The target was a PIN domain-containing protein from Katanobacteria.

Target sequence: MENESLLFDTSYIVSFCIVNDTNHVKAKELAEYLQTFSRKYTSNMVYAETATVLSQRLGKKEANILLDIFCQSGVVELFVDQPFHEMCKVEYSTWKNKNVSFIDMTSAILSRQEKIASIVSFDRHFIELGKKYGFKVIGI

Starting nanobody, numbered sequentially along the chain: EVKLVESGGGLVQPGGSLRLSCAASGSSSRYLFMGWYRQTPGKQRDLVADITSSGRTYYGDSVKGRFTISRDNTKNTVYLQMNSLKPEDTAVYYCYGNNSPVSAYWGQGTQVTVSS

Computed backbone of the complex, before any changes:
């Protein structure tokens, strides 16, 4: 359990940071449990999406503070580089469920490549991605 | 290392008021959230209220309009003003803090008892 790895999805980070978000309380309750995991990841794609959403919802100044704290919390940012991005395009184009975003797809494929055990998300679409790409979903 | 110390609990009659305080000490200089949970025997902790470093607040439905959370960032202290107290508010109140979305810190708790 404590040696397991996590990748954080945008939905968790946003819900944690935004007090009136539907999943705010659940995100706060999860934080203690997630603290016990030894390896914690996000990605440059999740960072970009999170920065955009937090800036739009809370304003740039507050968003910058929250992002800085998240980046200093021991979470490692995995990078979707150009070769990886091209692989994700191929897998995305064949995925039938149109409600799975490209960013969700990049997270699923990163989890397979990096052997990440779980993705933390409130997005139910990760359940089907977990079956294909071999990860559990925390938050559903 | 973060240490949270609660104070201000006690016995109060229904309709009365109490003010809880929680001071954070240790090496951490920033808290995203500080707030309060409460727990009755045999039940899970309930989020009572929390407040961001920028002052945005959340209140549980059972306490809205009766409780007010506030924060002094210069002292790393959070306050809970509890008015119009009811017997149902009887619980151990735990100070709670997050200095990141992946961390949680708890105080030892302070008893609040609302009884005639």
């Amino acid at each position: 359990m404590e040696n397991e790895s996590l990748l954080f999805d945008t939905s968790y980070i946003v819900s944690f940071c935004i007090v009136n978000d539907t999943n705010h309380v659940k995100a706060k309750e999860l934080a203690e449990y997630l603290q016990t995991f030894s390896r914690k990841y996000t990605s440059n794609m999740v960072y970009a999406e999170t920065a955009t959403v937090l800036s739009q919802r809370l304003g740039k100044k507050e968003a910058n503070i929250l992002l800085d704290i998240f980046c200093q919390s021991g979470v490692v940012e995995l990078f979707v580089d150009q070769p990886f991005h091209e692989m994700c395009k191929v897998e995305y184009s064949t995925w039938k469920n149109k409600n799975v975003s490209f960013i969700d797809m990049t997270s699923a494929i990163l989890s397979r490549q990096e052997k990440i055990a779980s993705i933390v998300s409130f997005d139910r679409h990760f359940i089907e991605l977990g079956k294909k790409y071999g990860f559990k979903v925390i938050g559903i | 290392e973060v240490k949270l110390v609660e104070s201000g609990g006690g016995l109060v009659q229904p309709g009365g008021s109490l003010r809880l305080s929680c001071a954070a000490s240790g090496s951490s200089s920033r808290y995203l959230f500080m707030g309060w949970y409460r727990q009755t025997p045999g039940k899970q902790r309930d989020l009572v209220a929390d407040i961001t470093s920028s002052g945005r607040t959340y209140y549980g439905d059972s306490v809205k309009g009766r409780f007010t959370i506030s924060r002094d960032n210069t002292k790393n202290t959070v306050y809970l003003q509890m008015n119009s107290l009811k017997p149902e508010d009887t619980a151990v109140y735990y100070c709670y803090g997050n200095n990141s979305p992946v961390s949680a810190y708890w105080g030892q708790g302070t008893q609040v008892t609302v009884s005639s």

All structures and changes in binding described here were predicted, not measured.

## Round 1: T52K+P101V

T52K+P101V ranked far lower than the starting design, which remained the template, the best design so far. Binder P101 in CDR3 had rested against target F16 and F70, with a backbone hydrogen bond to Y12, whereas T52 in CDR2 had only grazed target V19 and E62. The variant could not be placed reliably, so its contacts offered no explanation.

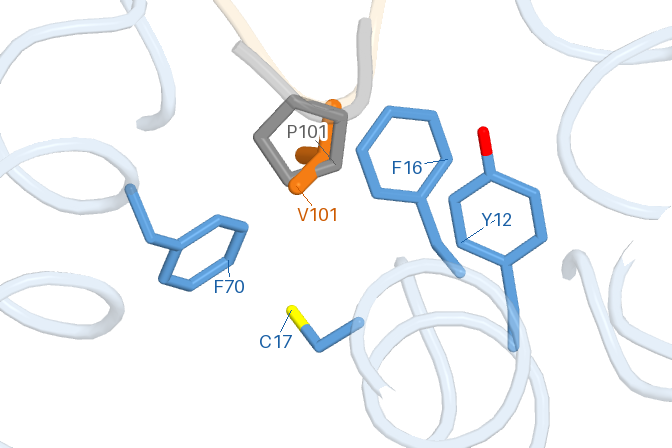
P101V is shown with the old side chain in gray, the new in orange, and target Y12, F16, C17 and F70 in blue. These views use one predicted model apiece and draw its polar contacts as dashes; a bond that most other predictions lack is treated as absent in the text.

## Round 2: Y58F+P101G

The calculation strongly disfavored Y58F+P101G. Binder Y58 in CDR2, which had lain against target H24 and V25, lost its hydroxyl, and position 101 lost its ring. No dependable pose emerged. Glycine may have loosened CDR3 while removing nonpolar contact, but neither edit was tested alone.

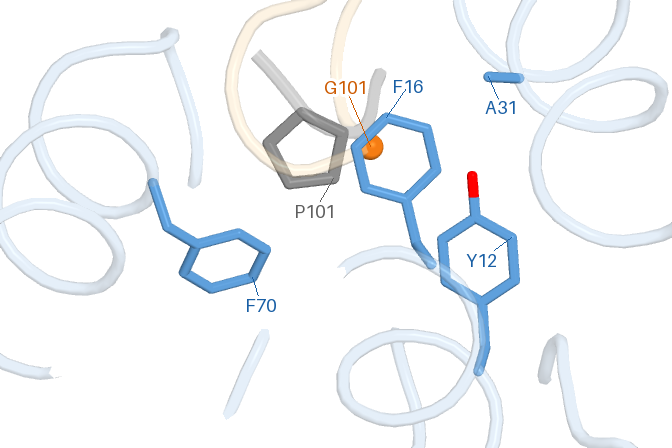
P101G is shown beside target Y12, F16, A31 and F70.

## Round 3: R56L+Y58V

R56L+Y58V was predicted to diminish binding and was dropped. In CDR2, R56 had formed a salt bridge with target E62 and a hydrogen bond to the backbone of target L58. Leucine could make neither and only brushed target V19. Binder V58 also met V19, giving up the tyrosine's contacts with H24 and V25. Lost charge pairing and shorter reach were both plausible costs.

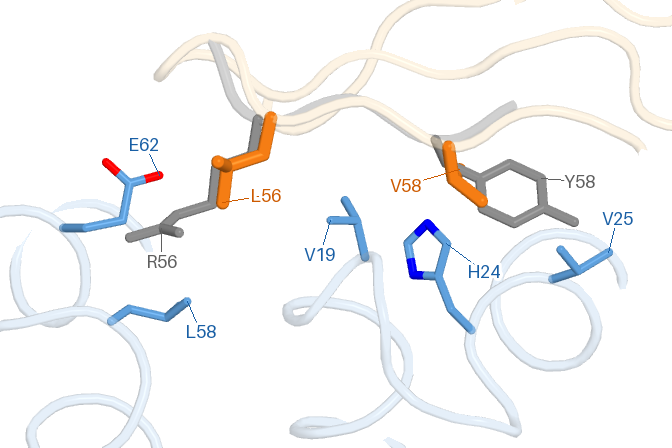
R56L+Y58V appears with target V19, H24, V25, L58 and E62.

## Round 4: Y96D+Y105E

Y96D+Y105E, both in CDR3, ranked about level with the template and was not kept. Binder Y96 had leaned on target K28 and hydrogen-bonded to its backbone; aspartate formed a salt bridge with that lysine instead, perhaps an even trade. Binder Y105 had scarcely reached target Q35, and glutamate found no lasting partner.

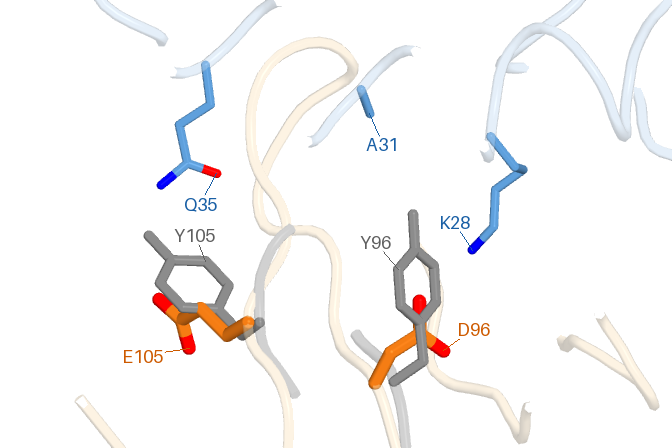
Y96D+Y105E is drawn with target K28, A31 and Q35.

## Round 5: Y96M+Y105H

Y96M+Y105H was more likely to bind, by the model, and became the template. Methionine gave up the tyrosine's hydrogen bond and only grazed target K28, while histidine lost the faint contact with target Q35. These contacts did not explain the gain, though they suggested that neither tyrosine was essential.

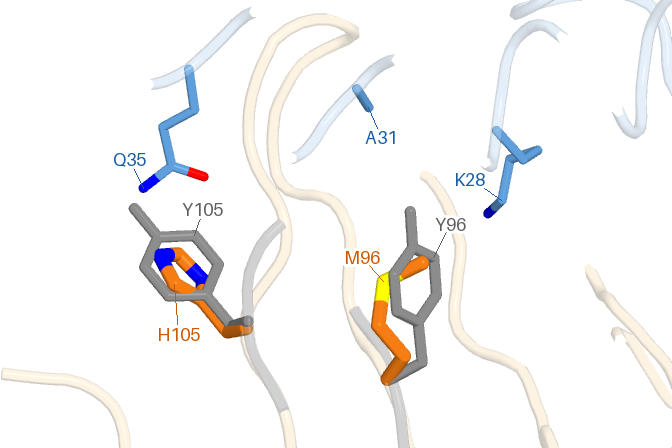
Y96M+Y105H is drawn with target K28, A31 and Q35.

## Round 6: N98T+S103H

N98T+S103H ranked far below the new template. In CDR3, T98 stayed against target F16 and K28 but lacked the asparagine's hydrogen bond to K28. Binder H103 pressed on target Q35, which serine had only skimmed. Among other shifts, binder S54 lost its hydrogen bond to target E62. The added packing may not have repaid the missing polar bonds.

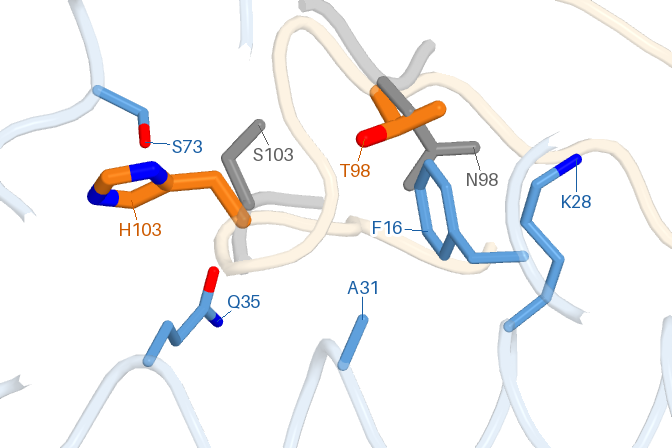
N98T+S103H appears among target F16, K28, A31, Q35 and S73.

## Round 7: Y58F+S103V

Y58F+S103V was disfavored by the calculation and set aside. Binder F58 kept the contact with target V25 and added H24, while V103, like serine, hardly reached target Q35. Nothing in these contacts clearly accounted for the decline.

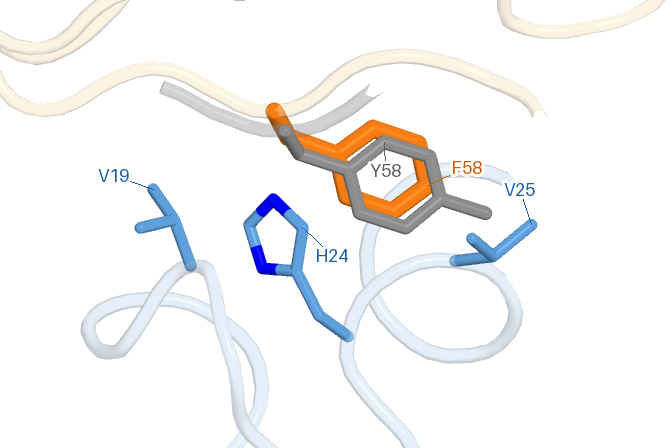
Y58F is shown beside target V19, H24 and V25.

## Round 8: Y58F+S103P

Y58F+S103P was much less likely to bind, by the model. In the template, Y58 had met target V25, and S103 had lightly touched target A31 and Q35; the variant had no reliable placement. Because Y58F was shared with the previous round, the steeper fall pointed to proline, which may have constrained CDR3 unfavorably at 103.

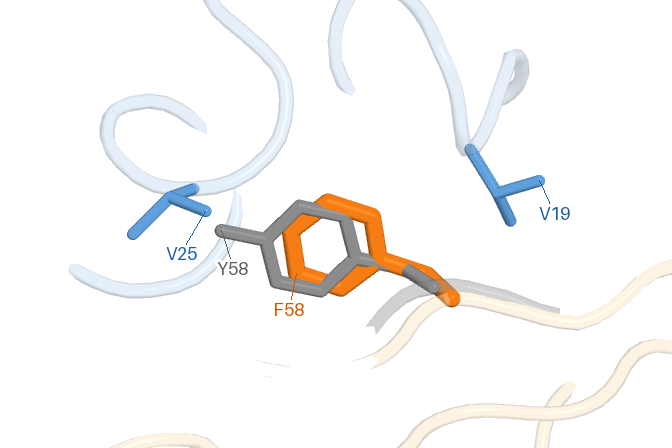
Y58F is shown beside target V19 and V25.

## Round 9: P101T+S103R

P101T+S103R was predicted to diminish binding sharply, leaving the template unchanged. No trustworthy pose resulted. Threonine brought a hydroxyl to where proline had faced target F16 and F70, and arginine added bulk and charge near target A31 and Q35. Either could have disturbed the loop's fit.

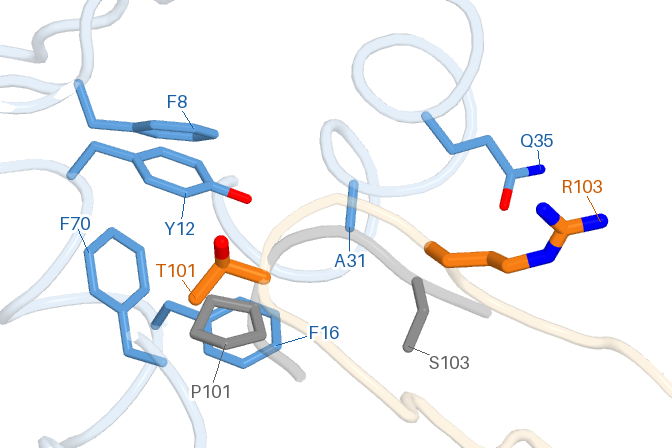
P101T+S103R appears with target F8, Y12, F16, A31, Q35 and F70.

## Round 10: P101F+A104V

P101F+A104V was predicted to boost binding and was carried forward. Binder F101 kept the backbone hydrogen bond to target Y12 and the contacts with F16 and F70, and also packed against F8, Y12, I13, I69 and V75. Its ring appeared to fill a hydrophobic pocket that proline had only partly occupied. Binder V104 retained alanine's contact with target E32 and backbone bond to Q35, and added A31. Both edits may have contributed.

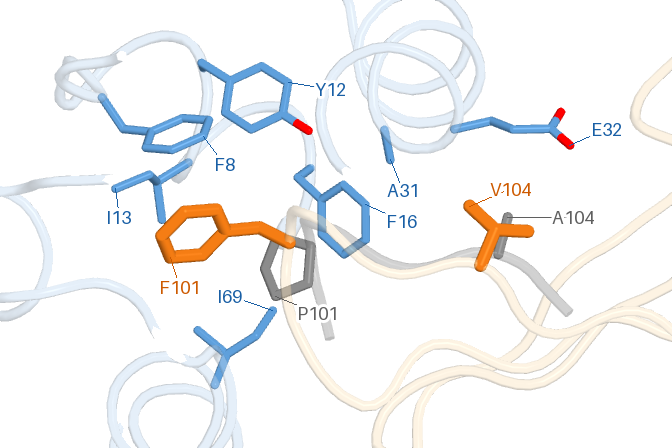
P101F+A104V is drawn among target F8, Y12, I13, F16, A31, E32 and I69.

## Round 11: M96Y+V102F

Against this template, M96Y+V102F ranked far lower. The restored tyrosine settled against target K28 again. In CDR3, V102 had contacted target F8 and K40, and phenylalanine extended that to Q35, S73 and V75. However, binder S54 and Y58 lost packing against target E62 and H24 respectively, suggesting that the extra bulk shifted the nanobody.

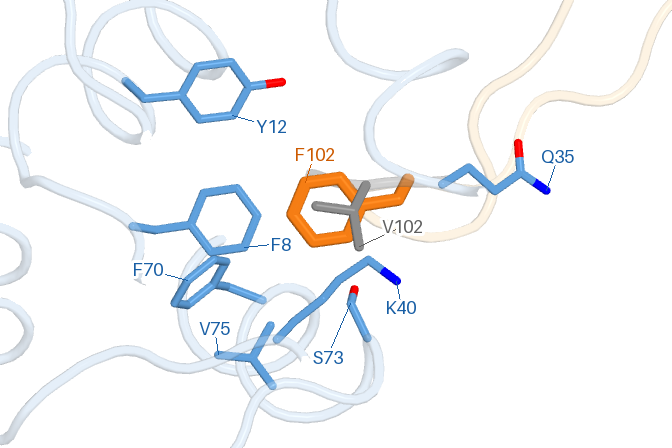
V102F appears with target F8, Y12, Q35, K40, F70, S73 and V75.

## Round 12: S100N+V102F

S100N+V102F was heavily disfavored by the calculation. Binder N100 in CDR3 lay against target S73, as serine had. F102 again spread across more of the target, while binder S54 and R56 both lost packing against target E62. Two large declines sharing V102F implicated the bigger ring, although it was never tried alone.

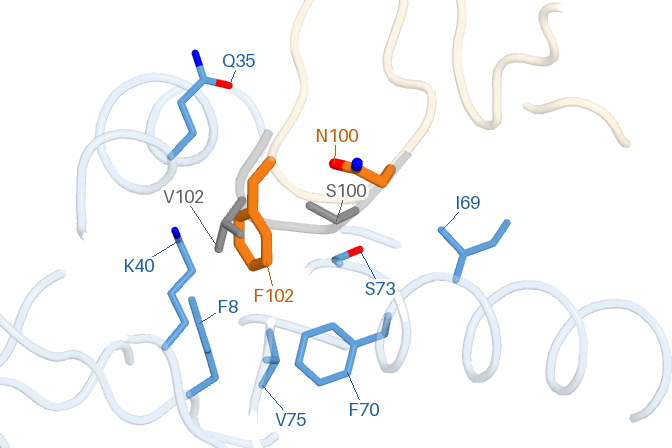
S100N+V102F appears with target F8, Q35, K40, I69, F70, S73 and V75.

## Round 13: S100I+F101Y

By the model, S100I+F101Y made binding far less likely. The variant could not be positioned with confidence. Tyrosine's hydroxyl may have been hard to bury among target F8, I13, F16 and their neighbors, where phenylalanine had sat, but replacing the small serine beside target S73 with isoleucine could also have been responsible.

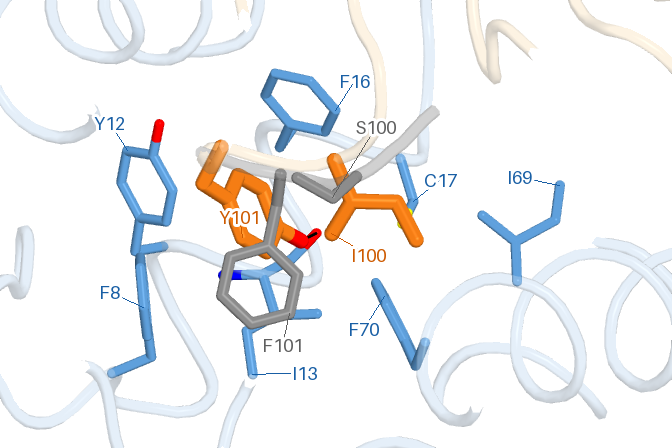
S100I+F101Y is shown among target F8, Y12, I13, F16, C17, I69 and F70.

## Round 14: D50T+S54E

The CDR2 pair D50T+S54E ranked far lower and was discarded. Binder D50 had made a hydrogen bond to target H24 and a salt bridge with K28, while binder S54 had hydrogen-bonded to target E62. Threonine removed the charge facing the lysine, and glutamate risked repelling E62. With no dependable pose, both explanations remained inferences.

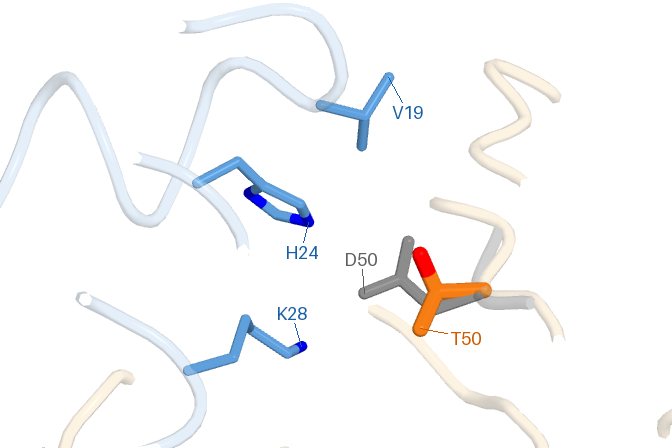
D50T, laid onto the earlier design's pose, is shown with target V19, H24 and K28.

## Round 15: N98D+F101P

A large loss of binding was predicted for N98D+F101P, so the template stood. Binder D98 stayed on target F16 and exchanged its hydrogen bond to K28 for a salt bridge. Proline kept the backbone bond to target Y12 but surrendered F8, I13, I69 and V75. This was consistent with the pocket favoring phenylalanine, though aspartate may have carried its own cost.

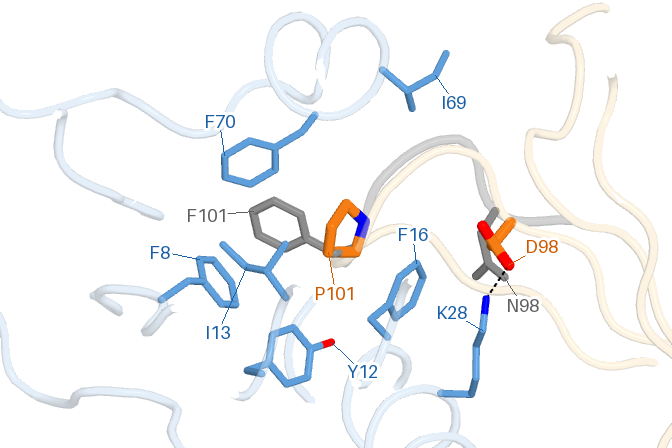
N98D+F101P is drawn with target F8, Y12, I13, F16, K28, I69 and F70.

## Round 16: T57I+V104H

T57I+V104H was favored by the calculation and became the template. Position 57 in CDR2 only brushed target V19, before and after. Binder H104 gave up valine's contacts with target A31 and Q35, stayed on E32, and reached K28, hydrogen-bonding to its backbone. Elsewhere, binder N99 gained a hydrogen bond to target Q72, W106 lost one to target E32, and F101 left target F70. Histidine seemed the likelier contributor, but the edits were not separated.

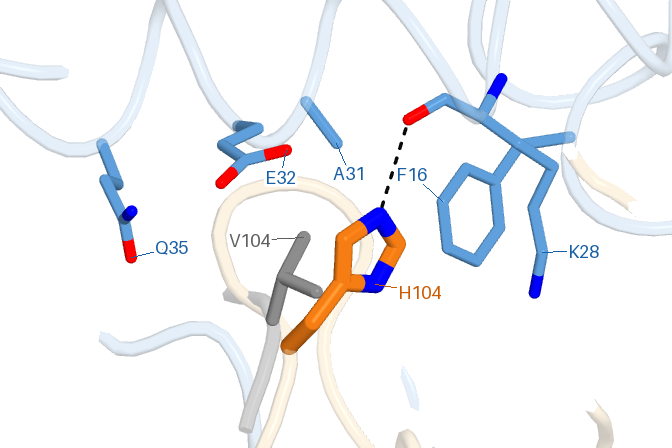
V104H is shown beside target F16, K28, A31, E32 and Q35.

## The overall best

The design from round 16 was the best overall and ranked far higher than the start, differing from it by T57I+Y96M+P101F+A104H+Y105H.

Final sequence: EVKLVESGGGLVQPGGSLRLSCAASGSSSRYLFMGWYRQTPGKQRDLVADITSSGRIYYGDSVKGRFTISRDNTKNTVYLQMNSLKPEDTAVYYCMGNNSFVSHHWGQGTQVTVSS

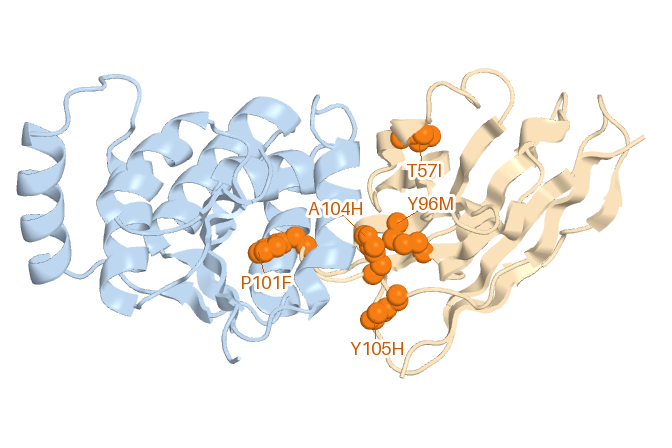
The whole final complex is shown with the target in pale blue, the binder in pale orange and the side chains that differ from the start as orange spheres.

## What the predictions favored

The confidently modelled final interface placed binder F101 in the hydrophobic pocket around target F8, Y12, I13, F16 and I69. Alongside that nonpolar ring, the predictions favored a compact valine at 102, small serines at 100 and 103, and hydrogen-bonding side chains at 98 and 104 facing target K28. In CDR2, they favored acidic D50 for target H24 and K28, polar S54 and basic R56 for target E62, and tyrosine at 58 against target V19, H24 and V25. Binder L32 and F33 in CDR1 supplied further nonpolar contact but were never varied.

Disfavored designs carried valine, glycine, threonine or tyrosine at 101, phenylalanine at 102, replacements for Y58, N98, S100 or S103, or edits that removed the CDR2 salt bridges. Because edits always came in pairs, these preferences were inferred, and a larger set of contacts did not by itself mean better predicted binding.